# Side-chain replacements in a nanobody against a MarR regulator

The target was a MarR-family DNA-binding transcriptional regulator from Tepidiphilus.

Target sequence: MNTTDHFGVLLHEVARSWRTELDRRLRHLGLSQSQWLVLIKLPEEGLTQTALARKVGIEGSTLVRLLDRLQANGWIERRDVPGDRRAKRVVPTAKAKTLQHEVAVIAQALREQLLAGIDPARVAIAAEVLSQLRQKLENLHD

Starting nanobody, numbered sequentially: QVQLVESGGGLVQVGGSLRLSCVVSGSIFLTDTLGWYRQAPGKRREMVADIDWLDYTIYAGSVKGRFTISRDNAKKTSYLQMNNVKPEDTGVYYCRLFDGTAYWGQGTQVTVSS

This is the structural model for those sequences.
Amino acid sequence: MNTTDHFGVLLHEVARSWRTELDRRLRHLGLSQSQWLVLIKLPEEGLTQTALARKVGIEGSTLVRLLDRLQANGWIERRDVPGDRRAKRVVPTAKAKTLQHEVAVIAQALREQLLAGIDPARVAIAAEVLSQLRQKLENLHD
Amino acid sequence: QVQLVESGGGLVQVGGSLRLSCVVSGSIFLTDTLGWYRQAPGKRREMVADIDWLDYTIYAGSVKGRFTISRDNAKKTSYLQMNNVKPEDTGVYYCRLFDGTAYWGQGTQVTVSS
Repeated sequence: MNTTDHFGVLLHEVARSWRTELDRRLRHLGLSQSQWLVLIKLPEEGLTQTALARKVGIEGSTLVRLLDRLQANGWIERRDVPGDRRAKRVVPTAKAKTLQHEVAVIAQALREQLLAGIDPARVAIAAEVLSQLRQKLENLHD
Repeated sequence: QVQLVESGGGLVQVGGSLRLSCVVSGSIFLTDTLGWYRQAPGKRREMVADIDWLDYTIYAGSVKGRFTISRDNAKKTSYLQMNNVKPEDTGVYYCRLFDGTAYWGQGTQVTVSS
């Protein structure tokens, strides 16, 4: 397999597999991948549902369904926004704040395990290449 | 609205140190990716350093070991500590925040003199 010809597919596969393994390690939290992704993006002061949907990159109707389950299980609260009866502000509970820290610990442990035994100099080169690609992608819309 | 305001730029001697700050308003900050980019005259803007919400950092090869990115979530502030600066570090330094969309500050000038 030519590495250059397969680079984009490999990048996608690695990113997806990394996400899947993290989700597996978080199963004890009783949350789907979609649910914990929403929770880790939620700040202490909360967000409107519209802002949160944009931040997570999902449609508003999809987010509403996720929030229903998260609220039912005590992860979030919804509050009315003064001056806008159609808007709801999503606020994390103390349980959700604890989860954000637990996710960070598990994510760091997985990163350390996956990078173990790989030459740090090679990892640094790979990160630099990925950063250059990100910059090129951002510049495509200039 | 998300706004980023850089400060701390100025004149610094070769081998010296400078600390840049970026105060973010209108954003969550805690779960966002923060970065510093720079643009020398006649060149494209290039990445200097990134820090993600898990405090994982990436540095351009030209600054590794000399620059350190950090964040203070309580103050919603990103820092770039620049040590042992070189003439090639001269340029306009931009703070970047990514929350699904990229936001940029207006920049702060750093000039390294001999």

All structures, and all judgments of whether binding rose, fell or held, were computed rather than measured.

## Step 1: Y56P

The predicted verdict on Y56P was an impaired binder. Tyr56 in CDR2 had rested against the target's Arg111, whereas the proline variant could not be placed reliably. Proline may have distorted the backbone or offered too little reach.

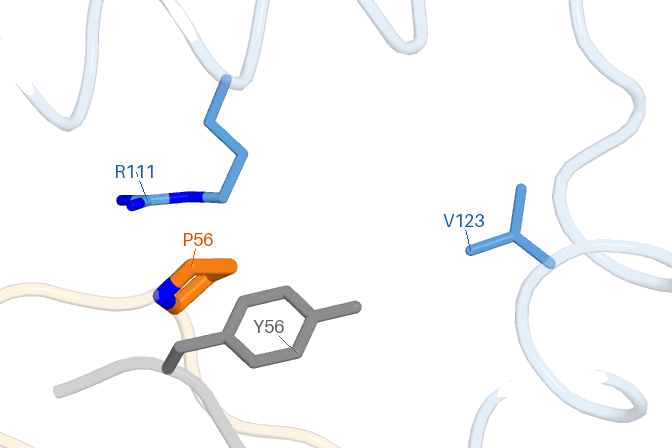
Y56P with target Arg111 and Val123; close-ups show the old side chain gray, the new one orange and target residues blue. Dashes in these pictures mark polar contacts in a single prediction; the text counts only contacts that most of the models share.

## Step 2: D32S

The binding outlook for D32S was likely negative. Asp32 in CDR1 had formed a salt bridge with target Lys55. With uncharged serine, no dependable complex emerged, suggesting that this pairing helped anchor the loop.

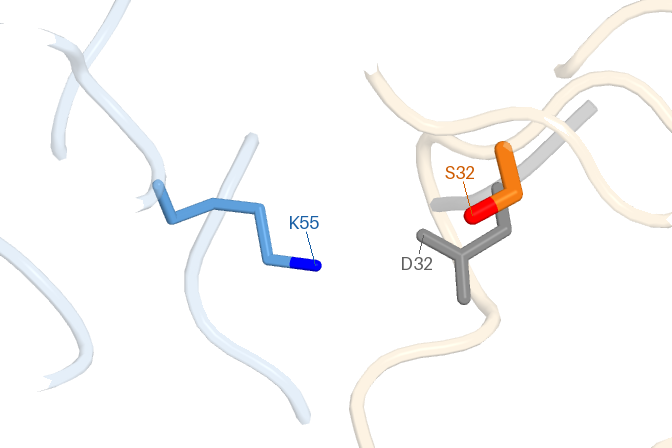
D32S beside target Lys55.

## Step 3: F29S/L34M/Y103L

When F29S/L34M/Y103L was introduced, predicted binding improved greatly. Phe29 in CDR1 had lacked a stable contact, but the smaller Ser29 settled against target Lys41 and Pro43. The binder's Ser27 gained a hydrogen bond to target Glu45, and its Trp53 reached target Val103.

Positions 34 (CDR1) and 103 (CDR3) had no lasting contact before or after. This step alone could not apportion credit, and all three replacements entered the new parent.

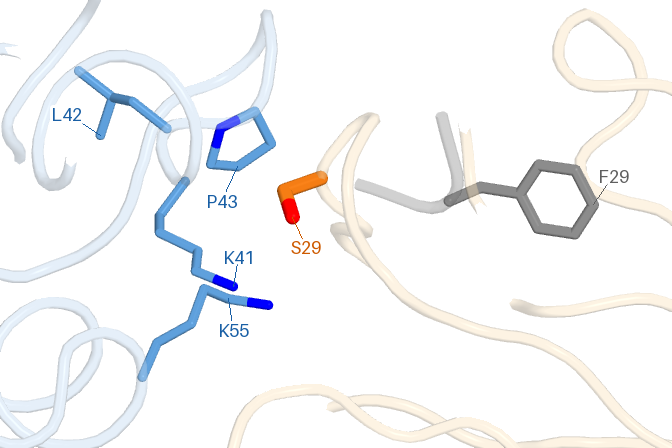
F29S, with the old binder laid onto the new pose, near target Lys41, Leu42, Pro43 and Lys55.

## Step 4: Y59R

Y59R was predicted to perform like the parent, which was retained. At this CDR2 position, tyrosine and arginine both only grazed target Glu128, so the added positive charge found no firm partner.

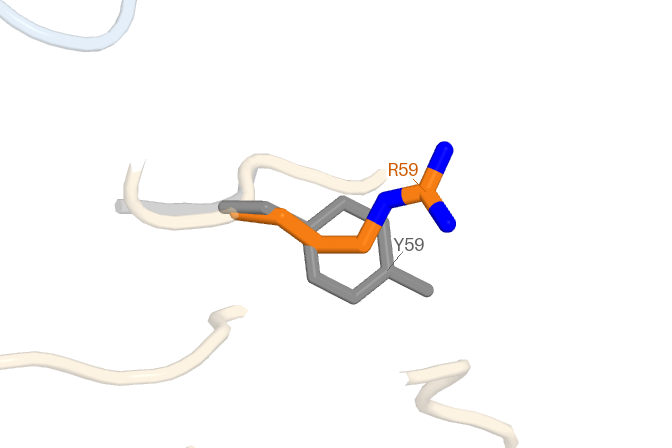
Y59R, with no target residue close enough to draw.

## Step 5: T101S

Predicted affinity for T101S stayed about the same, and it was not kept. Removing a methyl group in CDR3 ended a faint contact with target Arg54, which apparently mattered little.

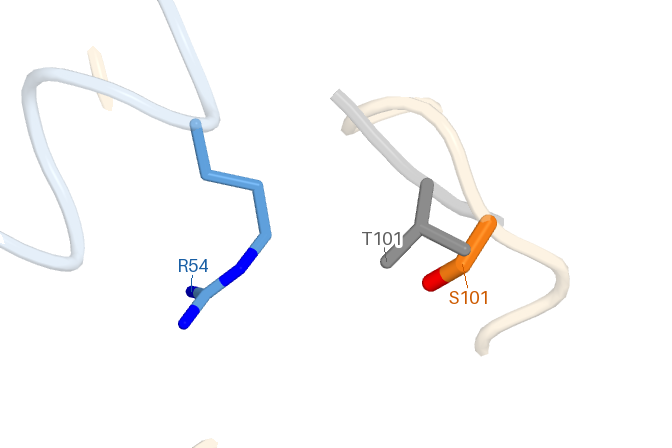
T101S near target Arg54.

## Step 6: I58P

I58P was modelled as an equivalent binder and set aside. Ile58 in CDR2 had leaned on target Ala127, which proline scarcely reached. Meanwhile, the binder's Leu30 gained a backbone hydrogen bond with target Lys41, and its Ser27 let go of target Glu45. These changes may have balanced out.

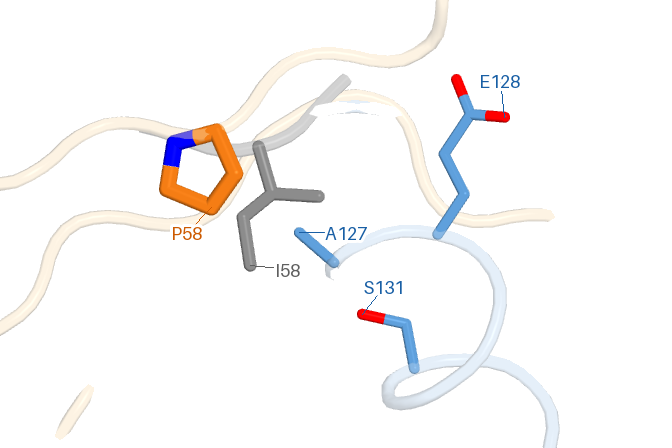
I58P near target Ala127, Glu128 and Ser131.

## Step 7: I28L/Y56K/D99E

The outlook for I28L/Y56K/D99E was likely neutral, leaving the parent in place. Position 28 in CDR1 remained peripheral. Lys56 lay against target Arg111 as tyrosine had, despite their like charges, so an aromatic ring seemed dispensable. In CDR3, the longer Glu99 kept aspartate's salt bridge to target Arg54 and added one to Lys55, though the combination brought no net benefit.

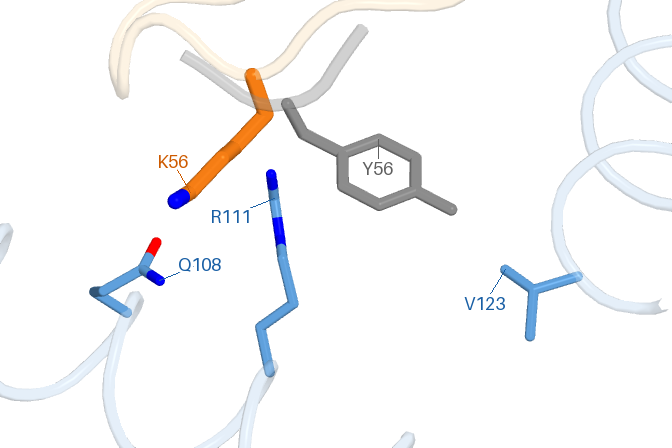
Y56K near target Gln108, Arg111 and Val123.

## Step 8: S29F

When S29F restored the original residue, predicted binding weakened, and serine stayed. The ring met target Pro43, Leu47 and Lys55 but lost serine's contact with Lys41. Because Met34 and Leu103 remained in the binder, this reversal showed that Ser29 contributed to the gain in step 3.

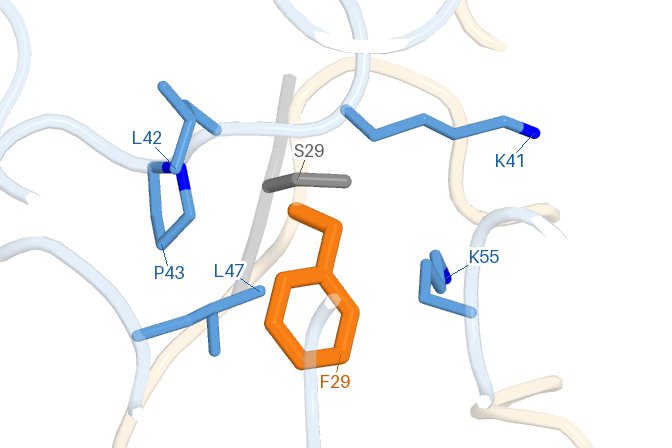
S29F among target Lys41, Leu42, Pro43, Leu47 and Lys55.

## Step 9: S29E

S29E was predicted to fall far short of the parent. Serine had fitted against target Lys41 and Pro43, but glutamate yielded no trustworthy binding arrangement. Although nearby lysines might seem to invite an acid, fit probably mattered more than complementary charge here.

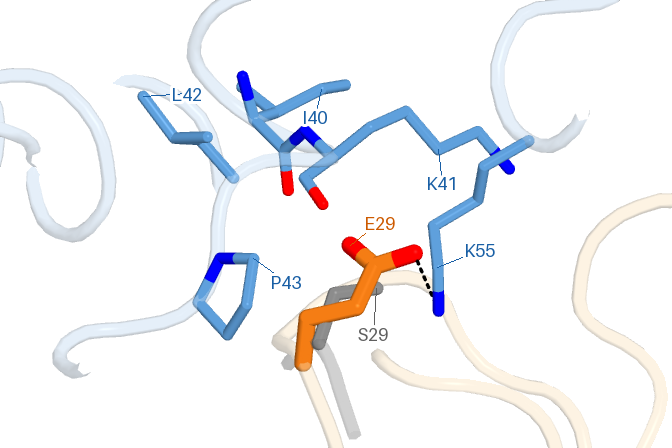
S29E near target Ile40, Lys41, Leu42, Pro43 and Lys55.

## Step 10: S29N/R96K/G100A

Predicted affinity for S29N/R96K/G100A dropped sharply. Asn29 hydrogen-bonded to the target backbone at Ile40 and Lys41 but lost serine's contact with Pro43. In CDR3, Lys96 preserved the salt bridge to target Glu138 while giving up arginine's contact with target Arg134, and Ala100 stayed marginal, like glycine. New hydrogen bonds did not rescue the variant, and no single replacement could be blamed.

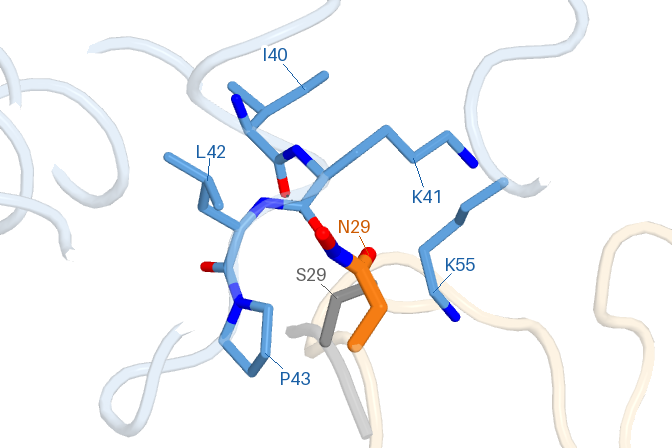
S29N near target Ile40, Lys41, Leu42, Pro43 and Lys55.

## Step 11: D50S/Y59T/D99L

The computed verdict on D50S/Y59T/D99L was a severely impaired binder, without a credible docked structure. Asp50 in CDR2 had paired with target Arg134 and Asp99 with target Arg54, whereas Tyr59 had only brushed the surface. Losing the acids was the likeliest cause, though neither was removed alone.

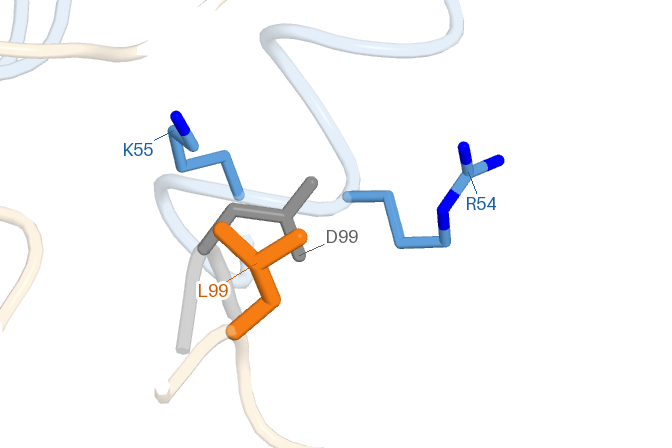
D99L near target Arg54 and Lys55.

## Step 12: F98Y

The binding outlook for F98Y was likely positive, and it became the parent. Phe98 in CDR3 had hardly reached target Glu138, but tyrosine lay against it, its hydroxyl perhaps suiting that polar neighbor. CDR1 contacts also shifted, with Leu30 bonding to the backbone of target Lys41. A similar shift had accompanied neutral steps, so it was unlikely to explain the gain alone.

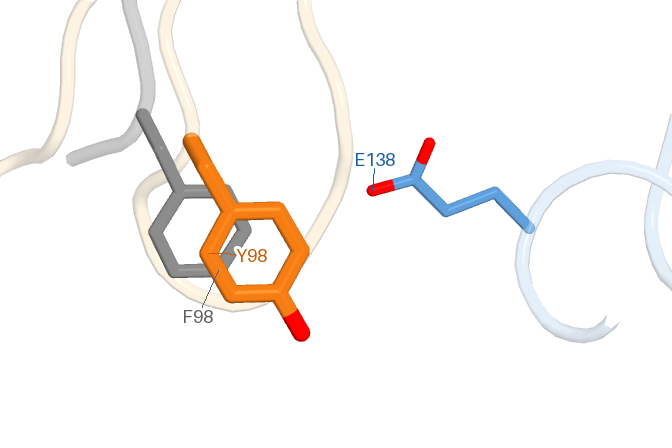
F98Y beside target Glu138.

## Step 13: S29F

When S29F was introduced into this newer parent, predicted binding weakened greatly. Ser29 had touched target Lys41 and Lys55, and phenylalanine added Leu42, Pro43 and Leu47. Broader contact was again no advantage, possibly because the ring kept CDR1 from seating well.

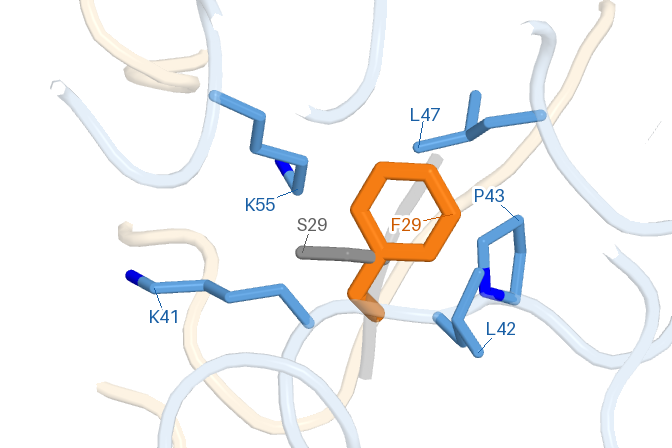
S29F, with the old binder laid onto the new pose, near target Lys41, Leu42, Pro43, Leu47 and Lys55.

## Step 14: D52Q

D52Q was predicted to outperform the parent and was carried forward. Asp52 in CDR2 had formed a salt bridge with target Arg111, while neutral Gln52 made no persistent contact. Elsewhere, the binder gained hydrogen bonds from the Ser27 backbone to target Lys55 and from framework Tyr37 to target Arg134, but its Leu30 and Trp53 shed some contacts. A better overall fit may have outweighed the lost bridge, although the contacts did not settle this.

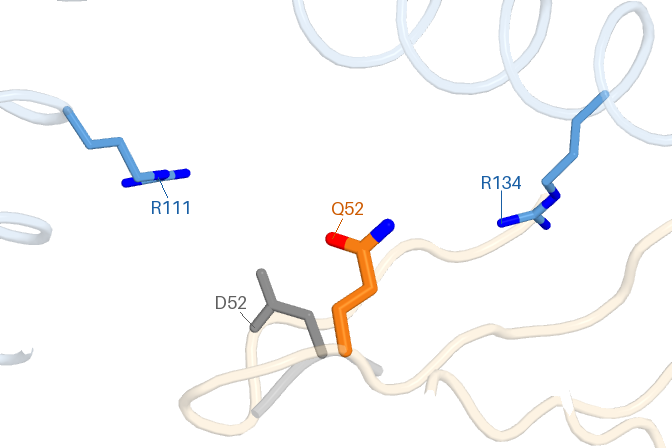
D52Q near target Arg111 and Arg134.

## Step 15: T57K

Predicted affinity for T57K was essentially unchanged, and it was not adopted. Neither threonine nor lysine engaged the target from this CDR2 position, which plausibly explained the tolerance.

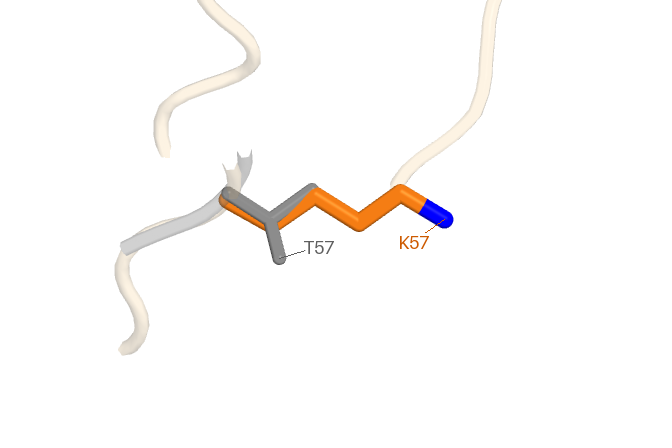
T57K, with no target residue close enough to draw.

## Step 16: T31Y

T31Y was modelled as a much poorer binder. Thr31 in CDR1 had nestled against target Ile40 and Lys41, hydrogen-bonding to the latter. Tyrosine left Lys41 and bonded instead to the target backbone at Gln100 and Ala104. The binder's Ser27 and Leu30 also lost their backbone hydrogen bonds, suggesting that the bulky ring displaced the loop.

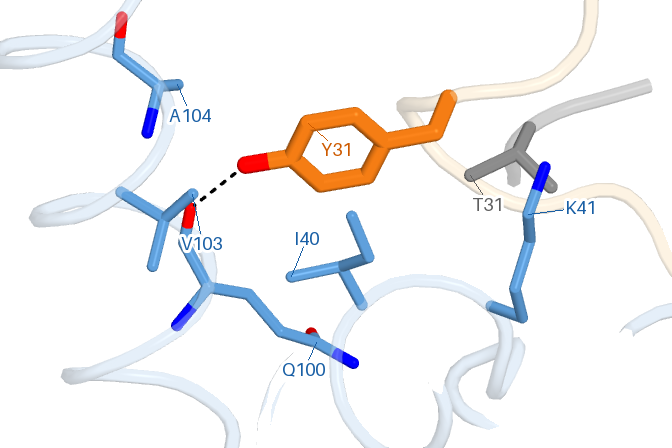
T31Y among target Ile40, Lys41, Gln100, Val103 and Ala104.

## The resulting design

The best design carried F29S/L34M/D52Q/F98Y/Y103L. It was predicted to bind far better than the starting nanobody, with a confidently modelled interface.

Final sequence: QVQLVESGGGLVQVGGSLRLSCVVSGSISLTDTMGWYRQAPGKRREMVADIQWLDYTIYAGSVKGRFTISRDNAKKTSYLQMNNVKPEDTGVYYCRLYDGTALWGQGTQVTVSS

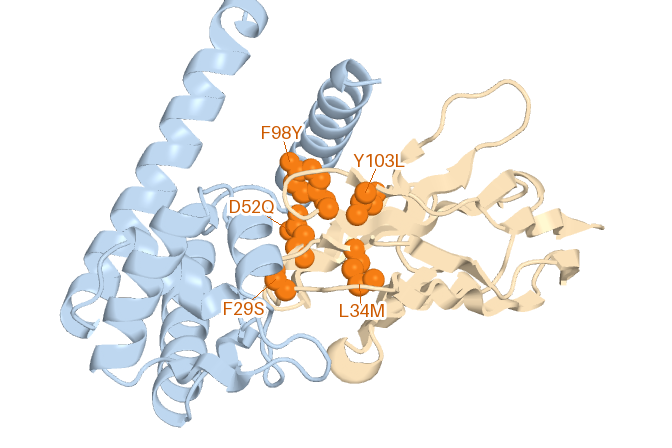
The final complex, with the target pale blue, the binder pale orange and side chains differing from the start as orange spheres.

## What the predictions favor

The predictions favored small, neutral, polar side chains at binder positions 29 and 31. Serine and threonine there sat against target Lys41, while Leu30 bonded to its backbone. Aromatic bulk at either position, or glutamate at 29, was best avoided.

Acids suited the target's basic residues: Asp32 faced Lys55, Asp50 faced Arg134, and Asp99 faced Arg54 and Lys55. The evidence was most direct for Asp32. Position 52 was the exception, preferring glutamine to a salt-bridging aspartate.

Around target Glu138, the favored design used Arg96 for charge pairing and tyrosine rather than phenylalanine at 98. Its Trp53 and Leu54, never varied, covered the nonpolar patch of target Ile40, Val103, Ala104 and Ala107. Binder position 56 accepted a long side chain against target Arg111 but not proline, while 57, 58, 59 and 101 tolerated the single replacements tried. Throughout, extra contacts were no guarantee of better predicted binding, especially where they crowded CDR1.